Engineer: The target is an anti-sigma factor antagonist from Bacillaceae.

Target sequence: MIHFSTKEENERLEVTFEGDLDIDSTEVIGEQLLPLMGKYKSVLINFEQVPFVDSSGIGLLLDMVQTLGEAGTDVTISHVQKDVQDVFELLQIPDILGEGVVI

Starting nanobody: QVQLVETGGGLVQPGGSLRLSCTASGFTFDDLGDHWVRQAPGKGLEWLSGILAVGGYTFYADSVKGRFTISRDNAKNTLYLQMNSLQPDDTAVYFCAKVVLSREEGPRLYWGQGTQVTVSS

Predicted complex (target, then binder):
């Protein structure tokens, strides 16, 4: 399950994720994170404390980024740990999300 | 051990269609998604399409977008590639690949043996 903390600077929101990105993260992302992030033009999601993702977690991430992008919010993802980066690379996640999203 | 078997290849005339299948067996890890990849004679691997195991997301290389459709049937553990409007440049060996995850070993990519598609008059 993901927990999060936030820091606002100007019209940008920095969100730090902590924990496993999995199916248990559905409510946090859908009911708390999406409404909050959608209020900003730019959101940075820091993954430095996310050691694990599974198929459900990847789906939630893609849904979140797509939904925010359709609403006009630019999302970037930073500090992806090596094990999670390996998953992203094998699934072509950076290509799917588009240039400049995973940094 | 994960095994992938491609079927449905063959000889087809330009403008024709084929449907490839890839049946997976033997995996005990979390299924993350699948890809189709091809290798034309004397060329490197070309990534064509991907599908995630959850969420229904599909992705296509520009070279096949609009002509090829990836899908999967989870009940049958089978991945499909519908190929329409085939041209001689689509001649290749077509491989399926599966990404699976274990918490202890991390992500692994498994490949099928490939199936030949030949587009020629």
């Amino acid at each position: 399950m993901i927990h999060f903390s936030t820091k606002e600077e100007n019209e940008r929101l920095e969100v730090t994720f902590e924990g496993d990105l999995d199916i248990d993260s559905t409510e946090v992302i859908g009911e708390q994170l999406l409404p909050l992030m959608g209020k900003y033009k730019s959101v940075l999601i820091n993954f430095e404390q996310v050691p694990f993702v599974d198929s459900s977690g990847i789906g939630l991430l893609l849904d979140m980024v797509q939904t925010l992008g359709e609403a006009g919010t630019d999302v970037t993802i930073s500090h992806v740990q090596k094990d999670v980066q390996d998953v992203f690379e094998l699934l072509q996640i950076p290509d799917i999300l588009g240039e400049g999203v995973v940094i | 051990q994960v095994q992938l078997v491609e079927t449905g290849g063959g000889l087809v005339q330009p403008g024709g269609s084929l449907r490839l299948s890839c049946t997976a067996s033997g995996f005990t890890f979390d299924d993350l998604g699948d890809h189709w990849v091809r290798q034309a004679p004397g060329k490197g691997l070309e990534w064509l399409s991907g599908i995630l195991a959850v969420g229904g997301y599909t992705f296509y290389a520009d070279s096949v977008k609009g002509r090829f459709t990836i899908s999967r049937d989870n009940a049958k553990n089978t991945l499909y590639l519908q190929m329409n409007s085939l041209q001689p440049d689509d001649t290749a060996v077509y491989f399926c690949a599966k990404v699976v995850l274990s918490r202890e070993e991390g992500p692994r990519l498994y490949w099928g043996q490939g199936t030949q598609v030949t587009v020629s008059s």

Analyst: Every structure and binding verdict here comes from computation, not experiment.

Engineer: What does R to V at binder position 103, in CDR3, do?

Analyst: It ranks worse than the start, which remains our reference. Arginine forms a salt bridge with target D20 and lies against target F52. The mutant cannot be placed reliably, but losing that charge pair is a plausible cause.

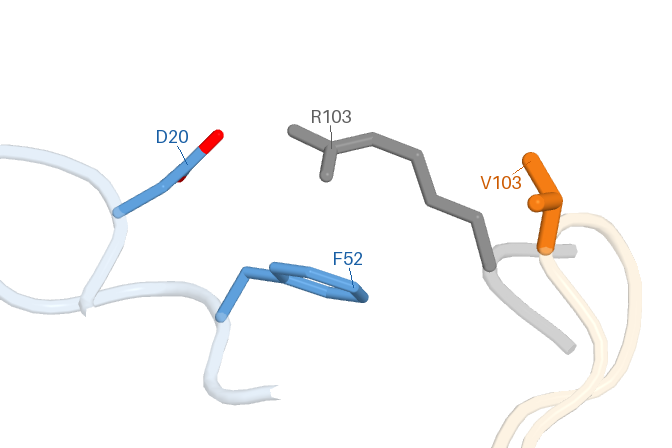
R to V at position 103 near target D20 and F52, with the old side chain gray, the new orange and target residues blue. Only one of the repeated predictions is pictured each time, with dashes for its possible hydrogen bonds; a bond that most other predictions lack is treated as absent in the text.

Engineer: How about L to W at position 52, Y to H at 57 and V to M at 99?

Analyst: That mutant is far less likely to bind, by the model, and its placement is uncertain. The original residues cover target L62, L90 and L91, and binder Y57 hydrogen-bonds to target D63 and Q66. Any of the substitutions could be responsible.

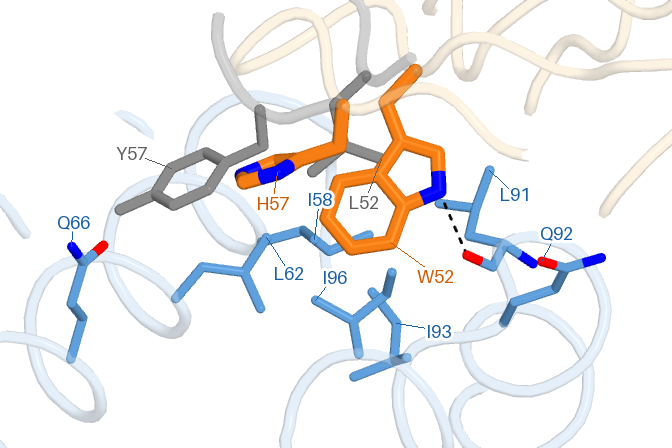
L to W at position 52 and Y to H at 57, near target L62, Q66 and L91.

Engineer: And D to T at position 30, A to Y at 53 and L to I at 101?

Analyst: This ranks better and becomes the reference. Threonine removes a negative charge beside target D54 and rests against it. Tyrosine reaches target S55, where alanine made no lasting contact, and isoleucine keeps target F52. Less repulsion and added packing may both contribute, but their effects aren't separated.

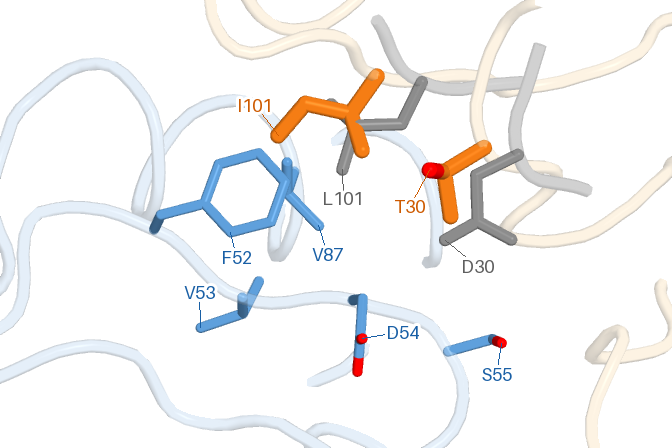
L to I at position 101 and D to T at 30, near target F52 and D54.

Engineer: L to D at position 52, in CDR2?

Analyst: It is expected to hurt badly. Leucine sits against target L91, while the mutant has no dependable pose. Burying a charge in that hydrophobic patch is probably costly.

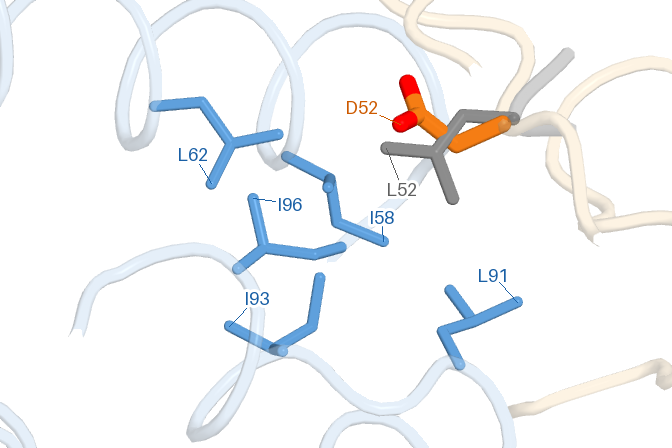
L to D at position 52, overlaid on the earlier pose near target L91.

Engineer: F to L at position 59, in the same loop?

Analyst: The model makes this more likely to bind, so it carries forward. Leucine keeps target I96 and adds Q92 and D95, while binder L52 gains target I93 and I96. The smaller side chain may let CDR2 settle closer.

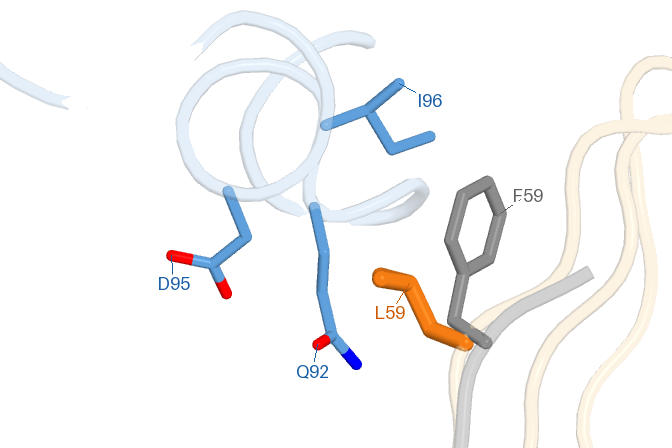
F to L at position 59, near target Q92, D95 and I96.

Engineer: What about G to F at position 33, in CDR1?

Analyst: It ranks far worse. Glycine only grazes target L91, and the mutant has no trustworthy placement. There may be no room for a ring.

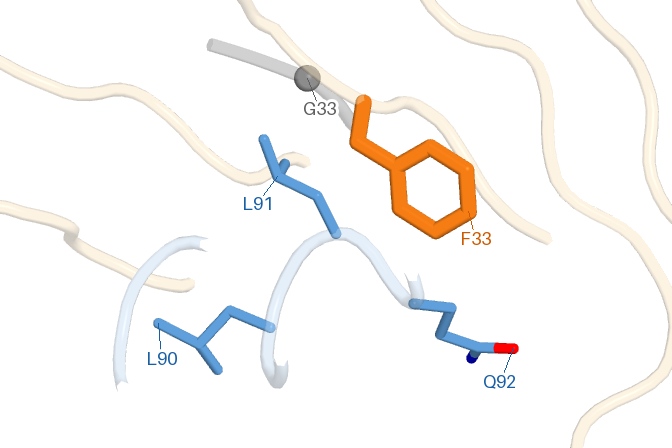
G to F at position 33, near target L90, L91 and Q92.

Engineer: P to Y at position 107, in CDR3?

Analyst: Binding becomes far less likely, by the model. Proline meets D83 and V87 on a target helix, and tyrosine keeps only V87. Binder L32 also loses target I58. Proline's rigidity may hold the loop in a useful shape.

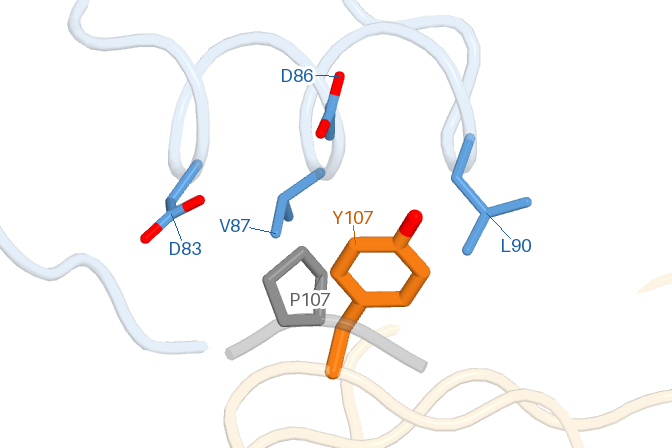
P to Y at position 107, near target D83 and V87.

Engineer: Y to F at position 57, S to T at 102 and P to S at 107?

Analyst: Together they rank far worse, leaving the pose unresolved. Phenylalanine lacks tyrosine's hydroxyl for bonding to target D63 and Q66, and serine replaces the proline against target D83 and V87. Either could matter, as could the threonine.

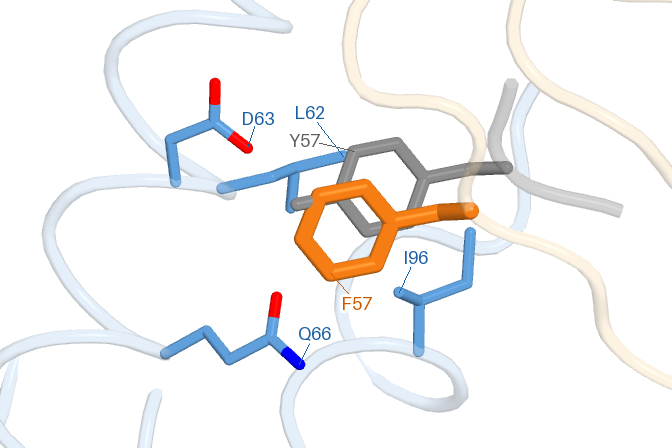
Y to F at position 57, near target D63 and Q66.

Engineer: Y to W at position 53, in CDR2?

Analyst: It ranks about the same, so the reference keeps tyrosine. Both rings lie against target S55, and the larger one finds nothing extra.

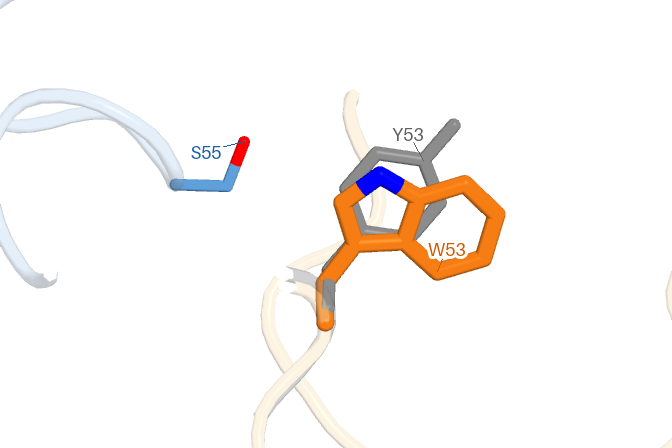
Y to W at position 53, beside target S55.

Engineer: S to V at position 102, in CDR3?

Analyst: That is expected to hurt. Serine brushes target F52, while valine has no consistent partner. Binder P107 trades target D83 for L90 and binder L32 loses target I58, suggesting an indirect effect through loop shape.

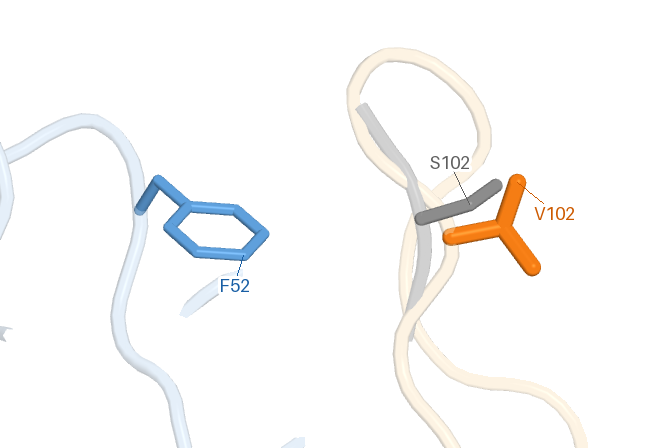
S to V at position 102, near target F52.

Engineer: Next door, I to F at position 101?

Analyst: This is expected to help, and it becomes the reference. Isoleucine reaches only target F52, whereas phenylalanine also meets V53, D83, V84 and V87. The ring appears to fill a largely hydrophobic recess between the target's loop and helix.

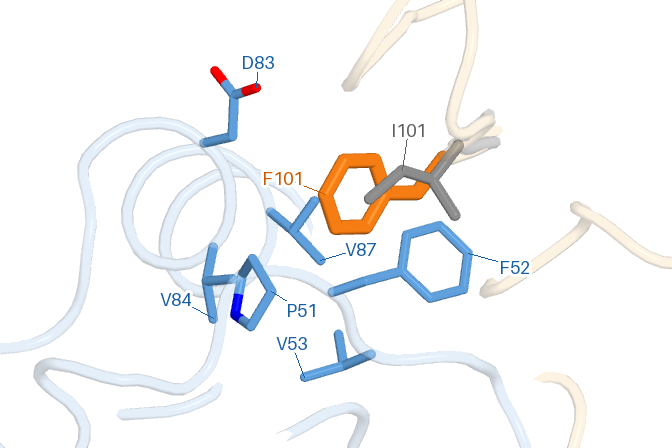
I to F at position 101, near target F52, V53, V84 and V87.

Engineer: L to I at position 32, in CDR1?

Analyst: The mutant ranks worse. Isoleucine keeps target D54, S55, V87 and L91 but loses I58. Branching nearer the backbone probably fits this site less well.

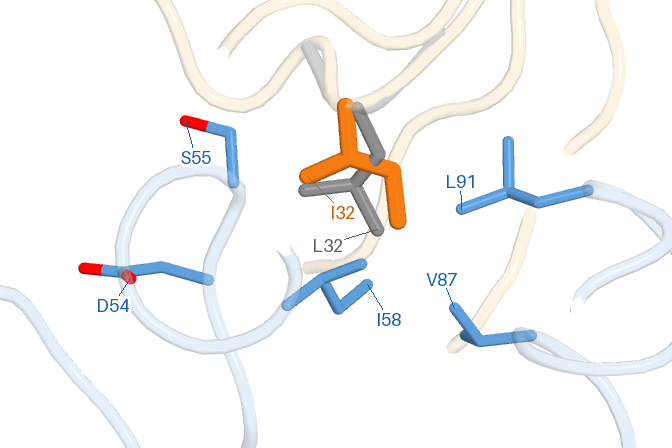
L to I at position 32, near target I58, V87 and L91.

Engineer: D to N at position 31, Y to H at 57 and P to L at 107?

Analyst: By the model, that is less likely to bind. Histidine stays against target L62 and I96 but loses the hydrogen bonds to D63 and Q66. Leucine exchanges target D83 for L90, and position 31 still just skims target S55. The lost bonds are a possible cause, though not an isolated one.

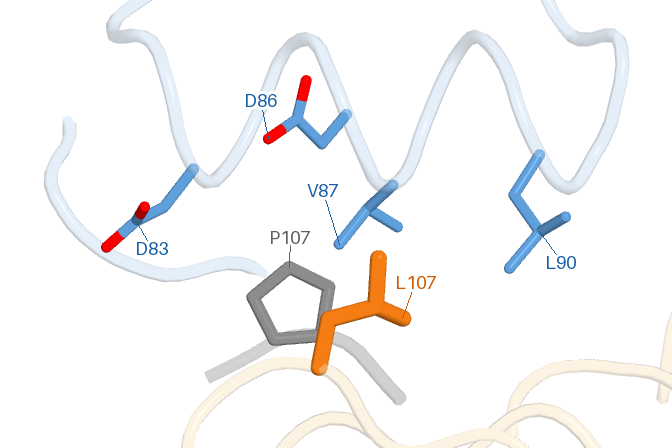
P to L at position 107, near target D83, V87 and L90.

Engineer: What if we reverse an earlier substitution, with L to F at position 59?

Analyst: It ranks worse. Both residues touch target Q92 and I96, but binder L52 loses target I93 and binder Y57 loses its bond to target D63. Binder R103 gains a salt bridge to target D22, apparently too little to compensate. The ring seems to disturb its neighbours.

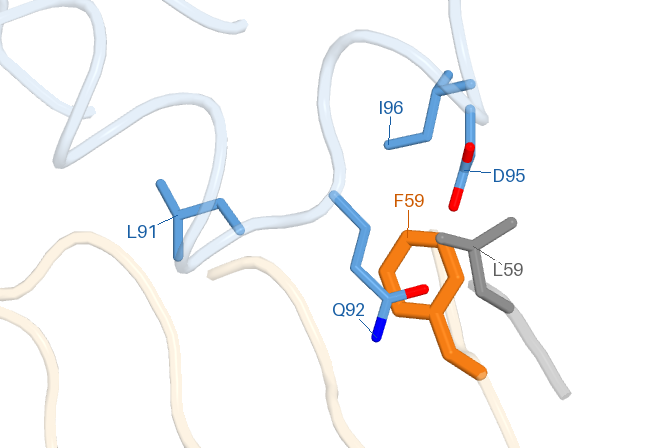
L to F at position 59, near target Q92 and I96.

Engineer: And L to F at position 59 with F to V at 101 and E to L at 105?

Analyst: The combination is expected to hurt. Valine retains only target F52, position 59 loses target I96, and position 105 stays out of steady contact. Since the substitution at 59 ranks worse alone, valine's share is unclear.

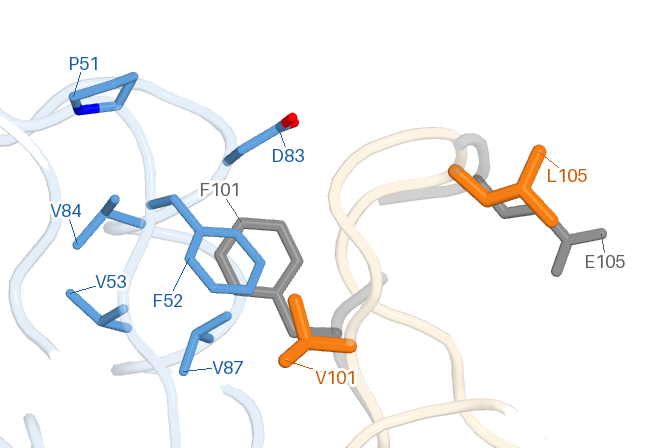
F to V at position 101 and E to L at 105, with target F52, V84 and V87.

Engineer: Y to R at position 53, F to R at 101 and L to N at 109?

Analyst: This ranks far worse. Binder R101 keeps target F52 and V87 but loses V53, D83 and V84, while the other substituted positions keep their contacts. A charge in the recess may be to blame, though it isn't tested alone.

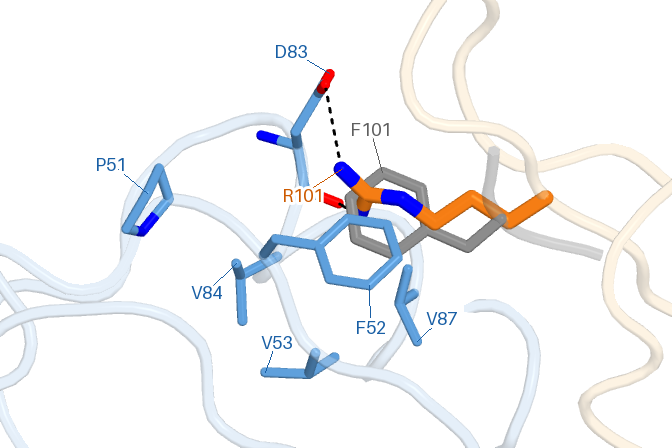
F to R at position 101, near target F52, V53 and V84.

Engineer: L to N at position 32?

Analyst: The model finds binding far less likely and settles on no reliable pose. A polar amide presumably cannot replace leucine against target I58, V87 and L91.

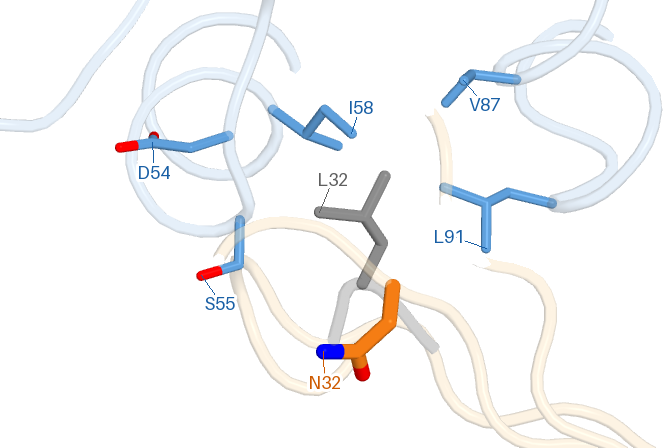
L to N at position 32, overlaid on the earlier pose near target I58, V87 and L91.

Engineer: And L to F at position 32?

Analyst: That also ranks far worse. The ring gains target V53 but loses V87, and binder Y53 comes away from target S55. Shape seems to matter here as well as hydrophobicity.

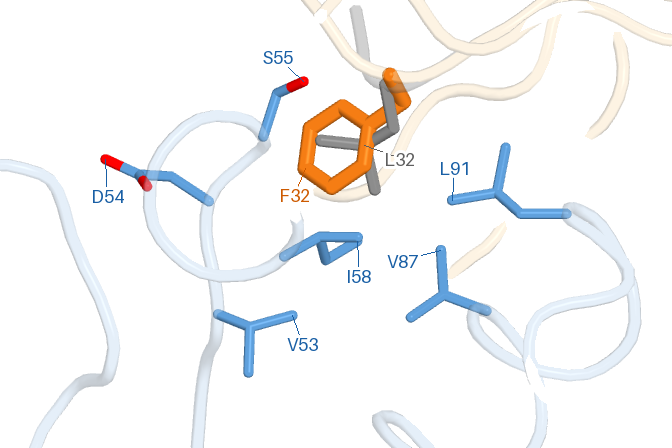
L to F at position 32, near target V53, S55 and V87.

Engineer: L to I at position 32, G to E at 33 and R to G at 103?

Analyst: These are expected to hurt greatly, and the mutant's contacts cannot be read with confidence. Isoleucine already ranks worse alone, glutamate adds bulk and charge near target L91, and glycine cannot form the salt bridge to target D20. All may contribute.

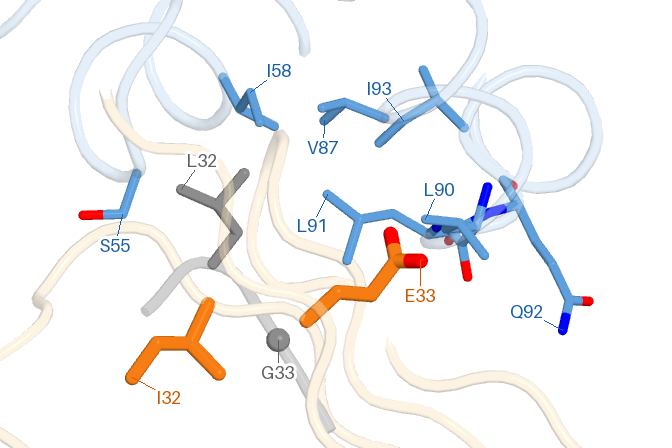
L to I at position 32 and G to E at 33, overlaid on the earlier pose near target I58 and L91.

Engineer: Which design is best overall?

Analyst: The current reference, with D to T at position 30, A to Y at 53, F to L at 59 and L to F at 101, by way of isoleucine. It ranks far better than the start, and its interface is confidently predicted.

Its sequence: QVQLVETGGGLVQPGGSLRLSCTASGFTFTDLGDHWVRQAPGKGLEWLSGILYVGGYTLYADSVKGRFTISRDNAKNTLYLQMNSLQPDDTAVYFCAKVVFSREEGPRLYWGQGTQVTVSS

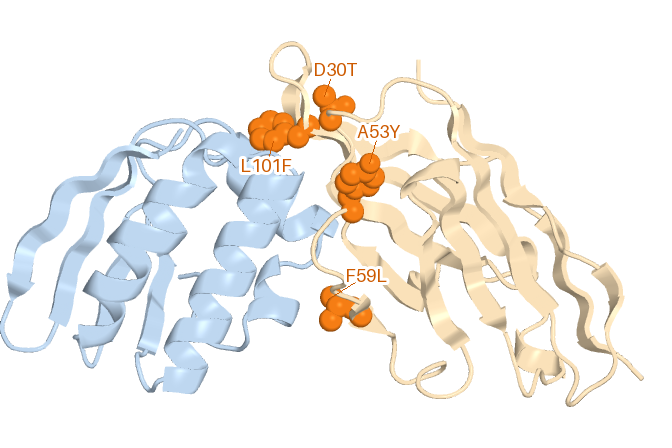
The whole final complex, with the target pale blue, the binder pale orange and side chains that differ from the start as orange spheres.

Engineer: What does this target want from a binder?

Analyst: The predictions favor closely fitted hydrophobic side chains at the centre: leucine at binder position 32 against target I58, V87 and L91, phenylalanine at 101 between target F52 and V84, and leucines at 52 and 59 along target L91 to I96.

Around these, they favor tyrosine at binder position 57 to hydrogen-bond with target D63 and Q66, arginine at 103 to pair with target D20, and keeping binder G33, S102 and P107. Tyrosine and tryptophan serve about equally at binder position 53, and a neutral residue at 30 may suit nearby target D54, though that rests on a combined substitution.

They disfavor charged or polar residues in the hydrophobic centre, large rings at binder positions 32, 33, 59 and 107, and even a shift in branching at 32.